Mutating a minibinder against a bacterial DUF2442 domain-containing protein

The target is a DUF2442 domain-containing protein from bacteria.

Target sequence: MILDEQIISVEKVNHIGDFKLELEFNDKTCQVVDFYPFLSSSLNPLIRKYLSPEEFSKFEIDEGDLEWNDYDLCFPIADLYENKIVH

Starting binder sequence: QSLKEKLKEDLKVIQELAEELIKVVDDKALNATIKSAANILAIMVKDADNKKIIRKLNKIKKIIEKIIAQYPYDERGHEILRIVKYYMKKFN

Co-folded model of the target and the binder:
Amino acid sequence: MILDEQIISVEKVNHIGDFKLELEFNDKTCQVVDFYPFLSSSLNPLIRKYLSPEEFSKFEIDEGDLEWNDYDLCFPIADLYENKIVH
Amino acid sequence: QSLKEKLKEDLKVIQELAEELIKVVDDKALNATIKSAANILAIMVKDADNKKIIRKLNKIKKIIEKIIAQYPYDERGHEILRIVKYYMKKFN
């Protein structure tokens, strides 16, 4: 995602409980993203695996992207930044 | 035409292939992530060193391999992988 000629990236992530992550982007914008609706509405077992709290907790930042298990699960920055994660 | 200029043009091809795959795959987020990663790399390639280029290409490679595992007969996924592997070798 590019905004005002800046590449937007995830700078900090805080797991605030349940399936919610607090994301801080490099422009200091913050979002609280709830992943439960996305995870619970999926019929794909490879996505539903992350309804396990243990698996969900393994989120990482890789060069400004939020990802799990070597990109097994990931989301476009624009969807995270606008708080609009959907199938 | 320089290697970086060739890569920049082929990243446009990757974006187009990912856009077509979005229309047919269940996991639209993976394809949208590939499209976004290719666009960002195309913008930064002029000023990026080889290690940074390889890391971005490797990110695309990891994601497209997951799509290929789910859709092994879609030639568009295999084409993205072929392009990425080609440039990963050239910038190594």

All structures and effects on binding described here are computed predictions, not measurements.

Step 1. With tyrosine in place of Gln70, on binder helix 3, predicted binding is essentially unchanged. The glutamine only grazes target Asn44 and Leu46, and the tyrosine only grazes Leu46, so the larger ring apparently finds little extra surface to cover. The starting binder remains the parent sequence.

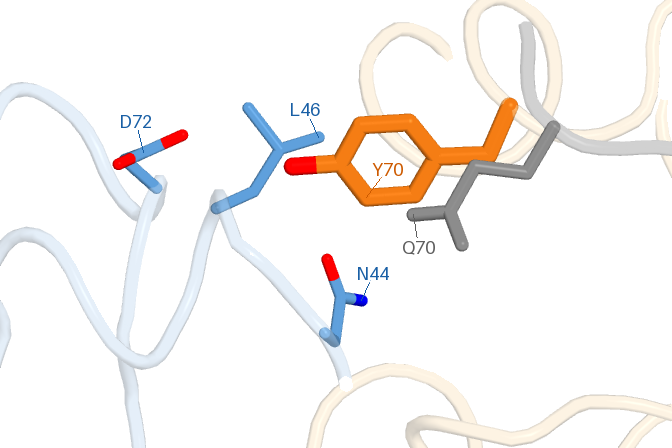
Tyrosine (orange) in place of binder Gln70 (gray), with target Asn44, Leu46 and Asp72 in blue. In every panel, a dashed line is a polar contact in that particular model; only those that persist from model to model count as bonds in the text.

Step 2. Threonine in place of Ala29 and glutamate in place of Asn39, both on binder helix 2, are predicted to improve binding. Where alanine brushes target Cys74 and Pro76, threonine rests against target Phe38 and Phe75. Binder Asp27 also gains contact with target Ile47, and binder Ile63 with target Cys74. Position 39 makes no lasting contact either way, so better packing is a plausible cause, though neither mutation is tested alone. Both are carried forward.

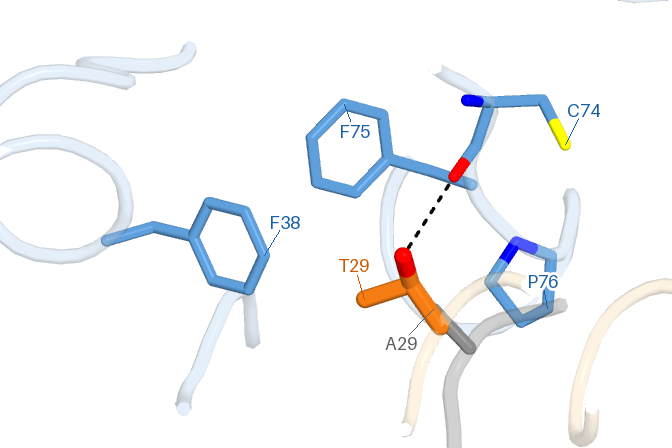
Threonine in place of binder Ala29, with target Phe38, Cys74, Phe75 and Pro76.

Step 3. Valine in place of Ala32 on binder helix 2, together with glutamate in place of Arg55 on helix 3, is predicted to destabilize the complex severely. In the parent sequence, the alanine lies against target Pro76 and the arginine forms a salt bridge with target Glu63. The variant cannot be placed reliably, perhaps because of crowding at the proline or repulsion between glutamates. Neither mutation is kept.

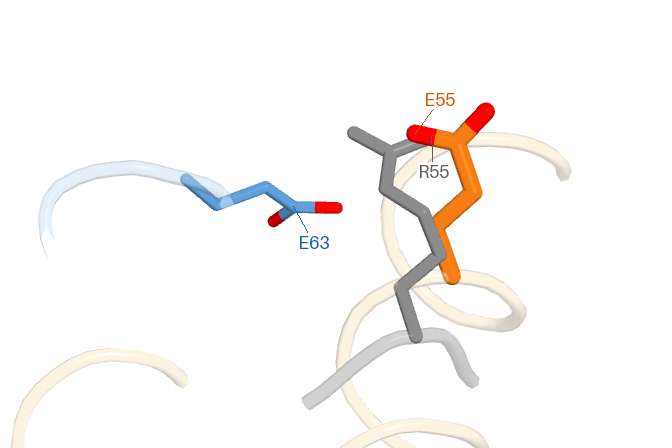
Glutamate in place of binder Arg55, with target Glu63.

Step 4. Lysine in place of Ile43, on binder helix 2, is predicted to be beneficial. Both side chains touch target Ile2, so the contacts do not explain the gain. Possibly lysine's hydrocarbon stem preserves the packing while its charge suits an acidic target. Lys43 joins the parent sequence.

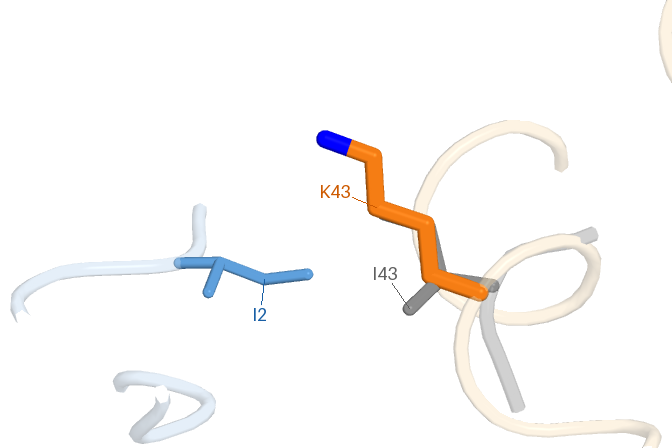
Lysine in place of binder Ile43, with target Ile2.

Step 5. A binder with lysine in place of Thr29 and tyrosine in place of Ile63 is far less likely to bind, by the model. The threonine had met target Phe38 and Phe75, and the isoleucine, on helix 3, target Tyr71 and Cys74. No dependable bound arrangement emerges. These largely nonpolar surfaces may not accept the charge or the bulky ring, and the pair is discarded.

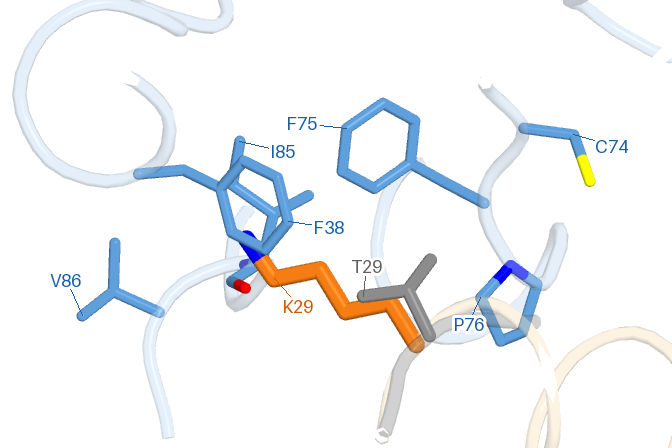
Lysine in place of binder Thr29, overlaid on the parent's pose, with target Phe38, Cys74, Phe75 and Pro76.

Step 6. Methionine in place of binder Lys43 is predicted to impair binding. It still reaches target Ile2, but binder Ala32 loses target Pro76 and binder Met44 loses target Ile7. Both hydrophobic residues tried here trail lysine, which suggests that its charge is useful. The lysine stays.

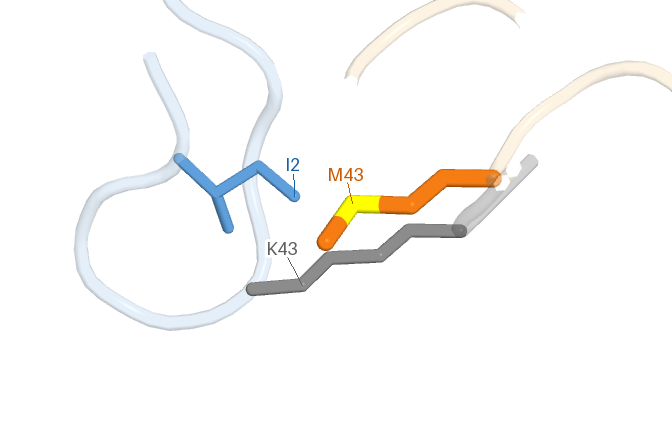
Methionine in place of binder Lys43, with target Ile2.

Step 7. With tyrosine in place of Lys59, on binder helix 3, predicted binding is sharply reduced. The ring maintains contact with target Tyr71 and lies against target Asp65, but cannot reproduce lysine's salt bridge to that aspartate. The binder shifts, and its Ala32 leaves target Pro76. Binder Lys56 takes over the bridge, apparently without making up the loss. The mutation is dropped.

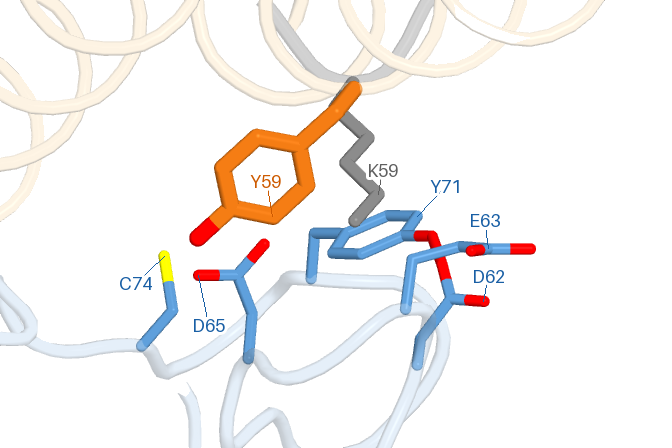
Tyrosine in place of binder Lys59, with target Asp62, Glu63, Asp65 and Tyr71.

Step 8. Methionine in place of binder Ala32 is predicted to be deleterious. Contact with target Pro76 persists, and binder Lys56 even gains a salt bridge to target Asp65, so the contacts offer no clear cause. The space beside the proline may simply suit a small side chain. Alanine is retained.

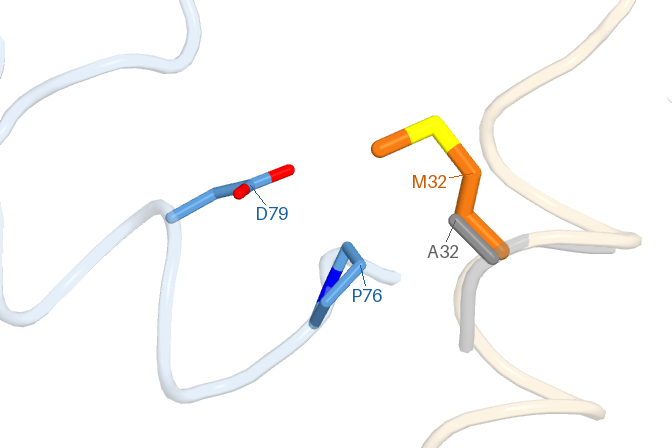
Methionine in place of binder Ala32, with target Pro76 and Asp79.

Step 9. Isoleucine in place of Lys62, on binder helix 3, is predicted to destabilize the complex. It touches target Asp70 as lysine does, but the salt bridge is gone, which may be why the binder shifts. Binder Lys28 gains a hydrogen bond to target Ser41, binder Thr29 trades target Phe75 for Ile47, and binder Asp27 and Ala32 lose their packing. The parent sequence stands.

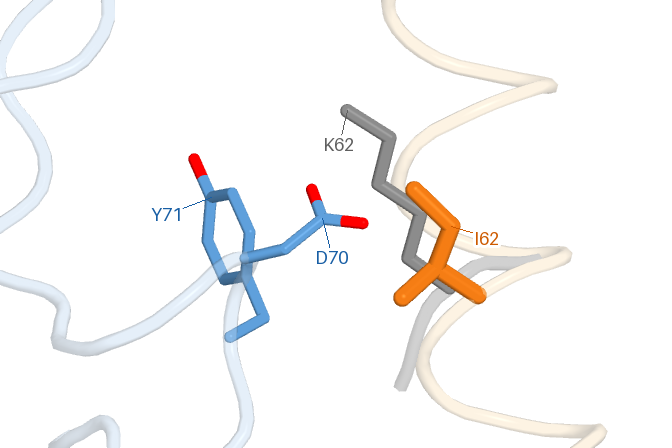
Isoleucine in place of binder Lys62, with target Asp70 and Tyr71.

Step 10. On binder helix 3, tyrosine in place of Arg55 and methionine in place of Lys66 are predicted to impair binding greatly. The original residues form salt bridges with target Glu63 and Asp72, respectively, and the variant yields no trustworthy complex. Losing these positive charges is a likely cause, although their shares cannot be separated. Both mutations are set aside.

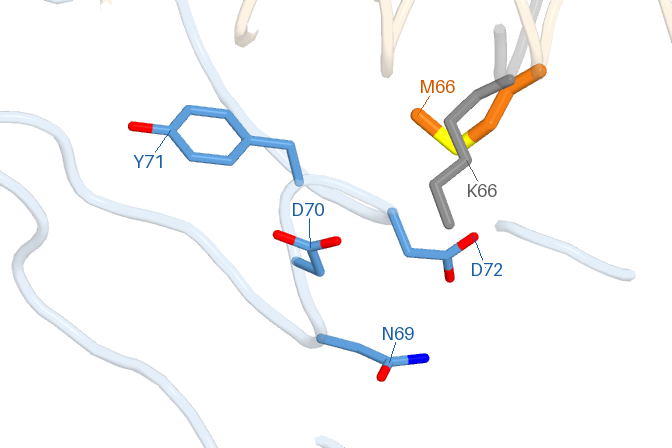
Methionine in place of binder Lys66, with target Asn69, Asp70, Tyr71 and Asp72.

Step 11. The binder receives asparagine in place of Asp27, serine in place of Ala32, glycine in place of Arg55 and glutamate in place of Lys59. It is much less likely to bind, by the model, and its position on the target is uncertain. The first two sites had touched target Ile47 and Pro76, while the last two had bridged to target Glu63 and Asp65. Glutamate may repel those acids, and glycine may loosen the helix. None is carried forward.

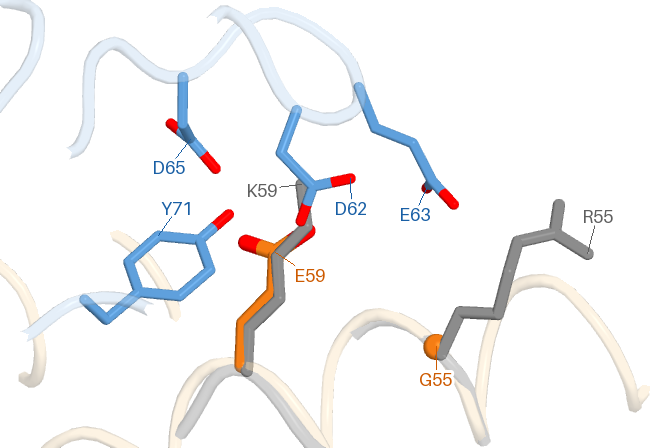
Glutamate in place of binder Lys59 and glycine in place of Arg55, overlaid on the parent's pose, with target Asp62, Glu63, Asp65 and Tyr71.

Step 12. This step gives the binder glutamate in place of Asp27, serine in place of Thr29, lysine in place of Arg55 and isoleucine in place of Lys66. Predicted binding is greatly reduced. The lysine bridges to target Asp62 as well as Glu63, but the glutamate loses target Ile47, the serine gives up firm contact with target Phe38 and Phe75, and the isoleucine forfeits the bridge to target Asp72. Binder Ala32 and Met44 also disengage. The losses seem to outweigh the gain, and the set is rejected.

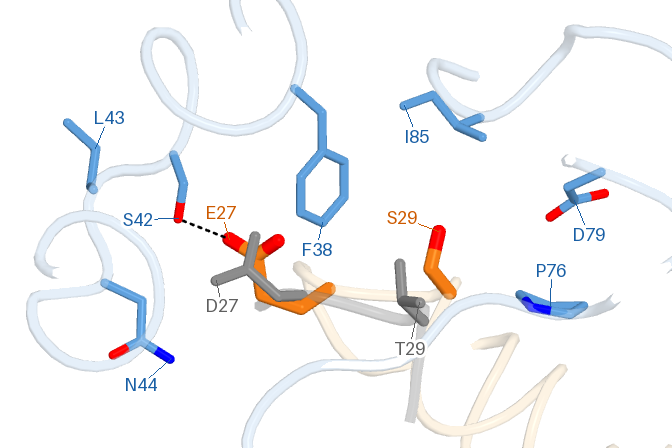
Serine in place of binder Thr29 and glutamate in place of Asp27, with target Phe38, Asn44, Pro76 and Asp79.

Step 13. Isoleucine in place of Ala37, on binder helix 2, is predicted to stabilize the complex substantially. Neither residue has a persistent contact with the target, but neighboring binder Ser36 now meets target Pro76. The effect is presumably indirect: a larger hydrophobic side chain may fill space within the binder and help seat the helix. Ile37 enters the parent sequence.

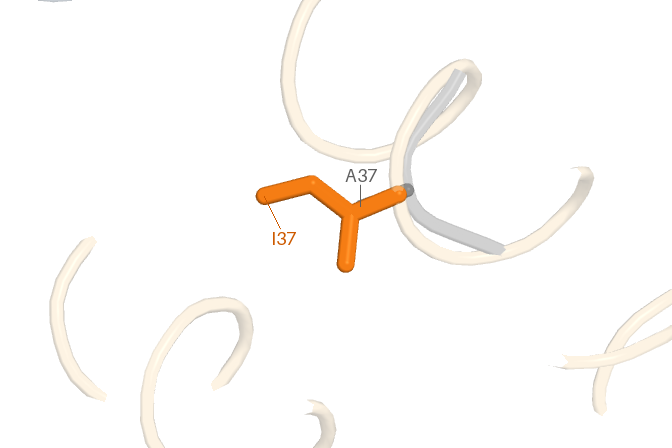
Isoleucine in place of binder Ala37, with no target residue near enough to draw.

Step 14. Asparagine in place of Asp27, asparagine in place of Thr29, alanine in place of Asn31 and glutamine in place of Lys52 are together predicted to improve binding. Binder positions 27 and 29 still touch target Ile47 and Phe75, while 31 and 52 remain without regular partners. Binder Asp26 gains a hydrogen bond to target Asn44, and binder Lys66 loses its salt bridge to target Asp72. The loop before helix 2 may fit better, but no single mutation can be credited. All four are kept.

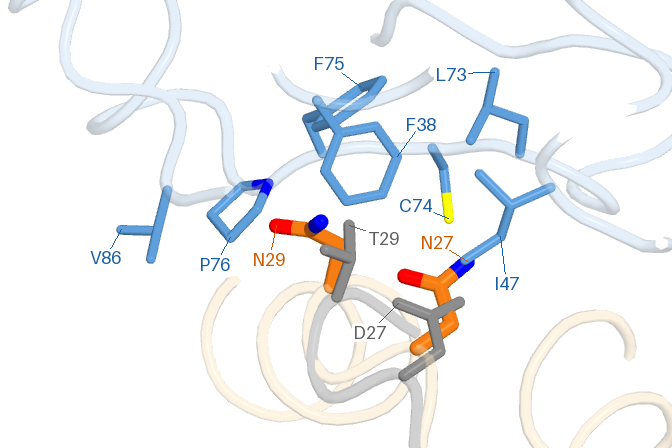
Asparagines in place of binder Thr29 and Asp27, with target Phe38, Ile47, Phe75 and Pro76.

Step 15. Phenylalanine in place of binder Asn29 is predicted to be neutral. Beyond target Phe75, which asparagine already touches, the ring reaches target Phe38, Pro76 and Ile85. Meanwhile binder Lys59 loses its packing against target Asp62. A broader footprint need not mean a better design, and Asn29 stays.

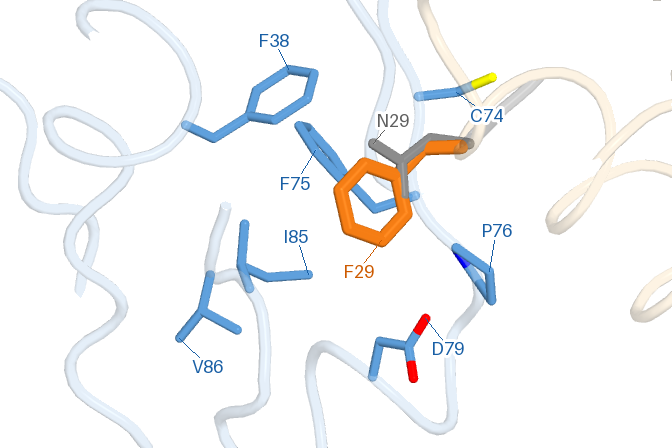
Phenylalanine in place of binder Asn29, with target Phe38, Phe75, Pro76 and Ile85.

Step 16. With leucine in place of Lys59 and arginine in place of Lys66, the binder is less likely to bind, by the model. Arginine restores the bridge to target Asp72 and hydrogen-bonds to the backbone of target Asn69 and Asp70. Leucine keeps target Tyr71 but sacrifices lysine's bridge to target Asp65 and its hydrogen bonds to the backbone of target Asp62 and Glu63. Binder Thr33, Ile63 and Gln70 also lose packing. Step 7 points to the missing Lys59 as the likelier cause. Neither mutation is adopted.

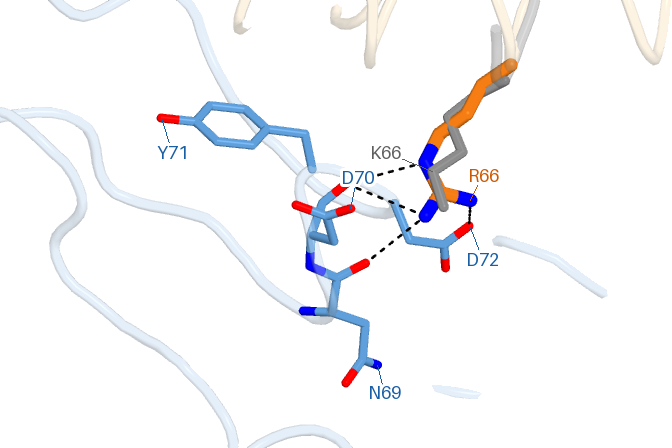
Arginine in place of binder Lys66, with target Asn69, Asp70, Tyr71 and Asp72.

Step 17. With leucine in place of Asn27, in the binder loop, predicted binding is about unchanged. Either residue rests on target Ile47, so added hydrophobicity seems to offer little. Binder Asn29 gains contacts with target Phe38 and Cys74, binder Asp26 now bonds to target Asn44 through its backbone, and both Asp26 and binder Lys59 lose some packing. The parent sequence is retained.

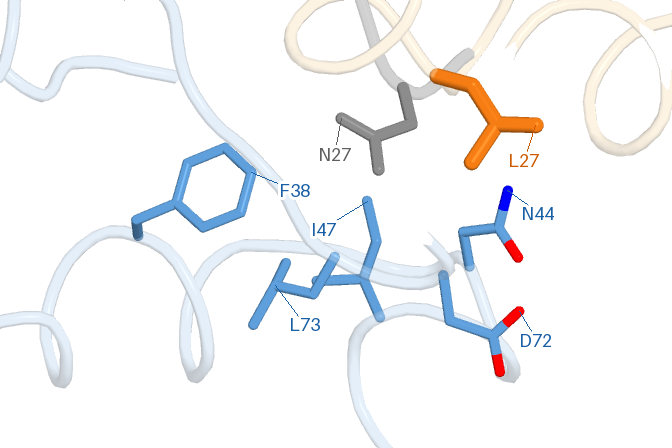
Leucine in place of binder Asn27, with target Phe38, Asn44 and Ile47.

The best design is the parent sequence reached in step 14, which accumulates the mutations of steps 2, 4, 13 and 14. Its predicted binding is greatly improved over the start, and its interface is modelled with confidence.

Final binder sequence: QSLKEKLKEDLKVIQELAEELIKVVDNKNLAATIKSIAEILAKMVKDADNKQIIRKLNKIKKIIEKIIAQYPYDERGHEILRIVKYYMKKFN

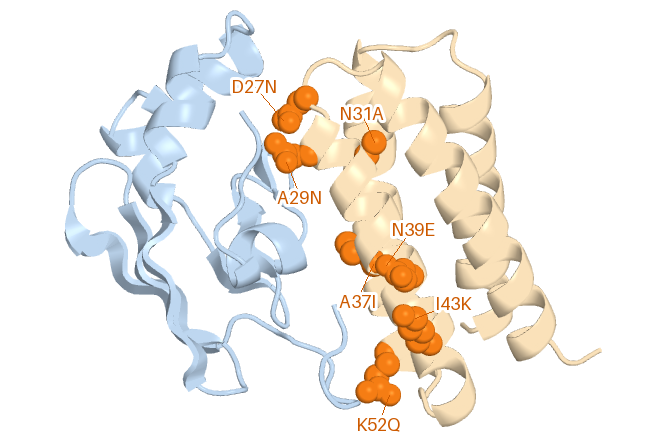
The final complex, with the target in pale blue, the binder in pale orange and side chains that differ from the start as orange spheres.

Against this target, the predictions favor positive charges along binder helix 3: Arg55, Lys59 and Lys62 pair with target Glu63, Asp65 and Asp70, respectively. Single mutations support the two lysines, whereas Arg55 and Lys66, which rests on target Asp72, change only in combinations. Among these charges, hydrophobic binder Ile63 covers target Tyr71 and Cys74.

Helix 2 supplies mostly packing. Binder Thr33 meets target Cys74 and Phe75, the small binder residues Ala32 and Ser36 meet target Pro76, and hydrophobic binder Ile40 and Met44 cover target Ile7. The model prefers lysine at binder position 43 and isoleucine at 37, although the latter lies away from the interface. It accepts threonine, asparagine or phenylalanine at 29, and asparagine or leucine at 27, beside the hydrogen bond from binder Asp26 to target Asn44. The predictions argue against enlarging binder Ala32, making position 43 hydrophobic, combining lysine at 29 with tyrosine at 63, and above all removing the positive charges that face the target's acidic residues.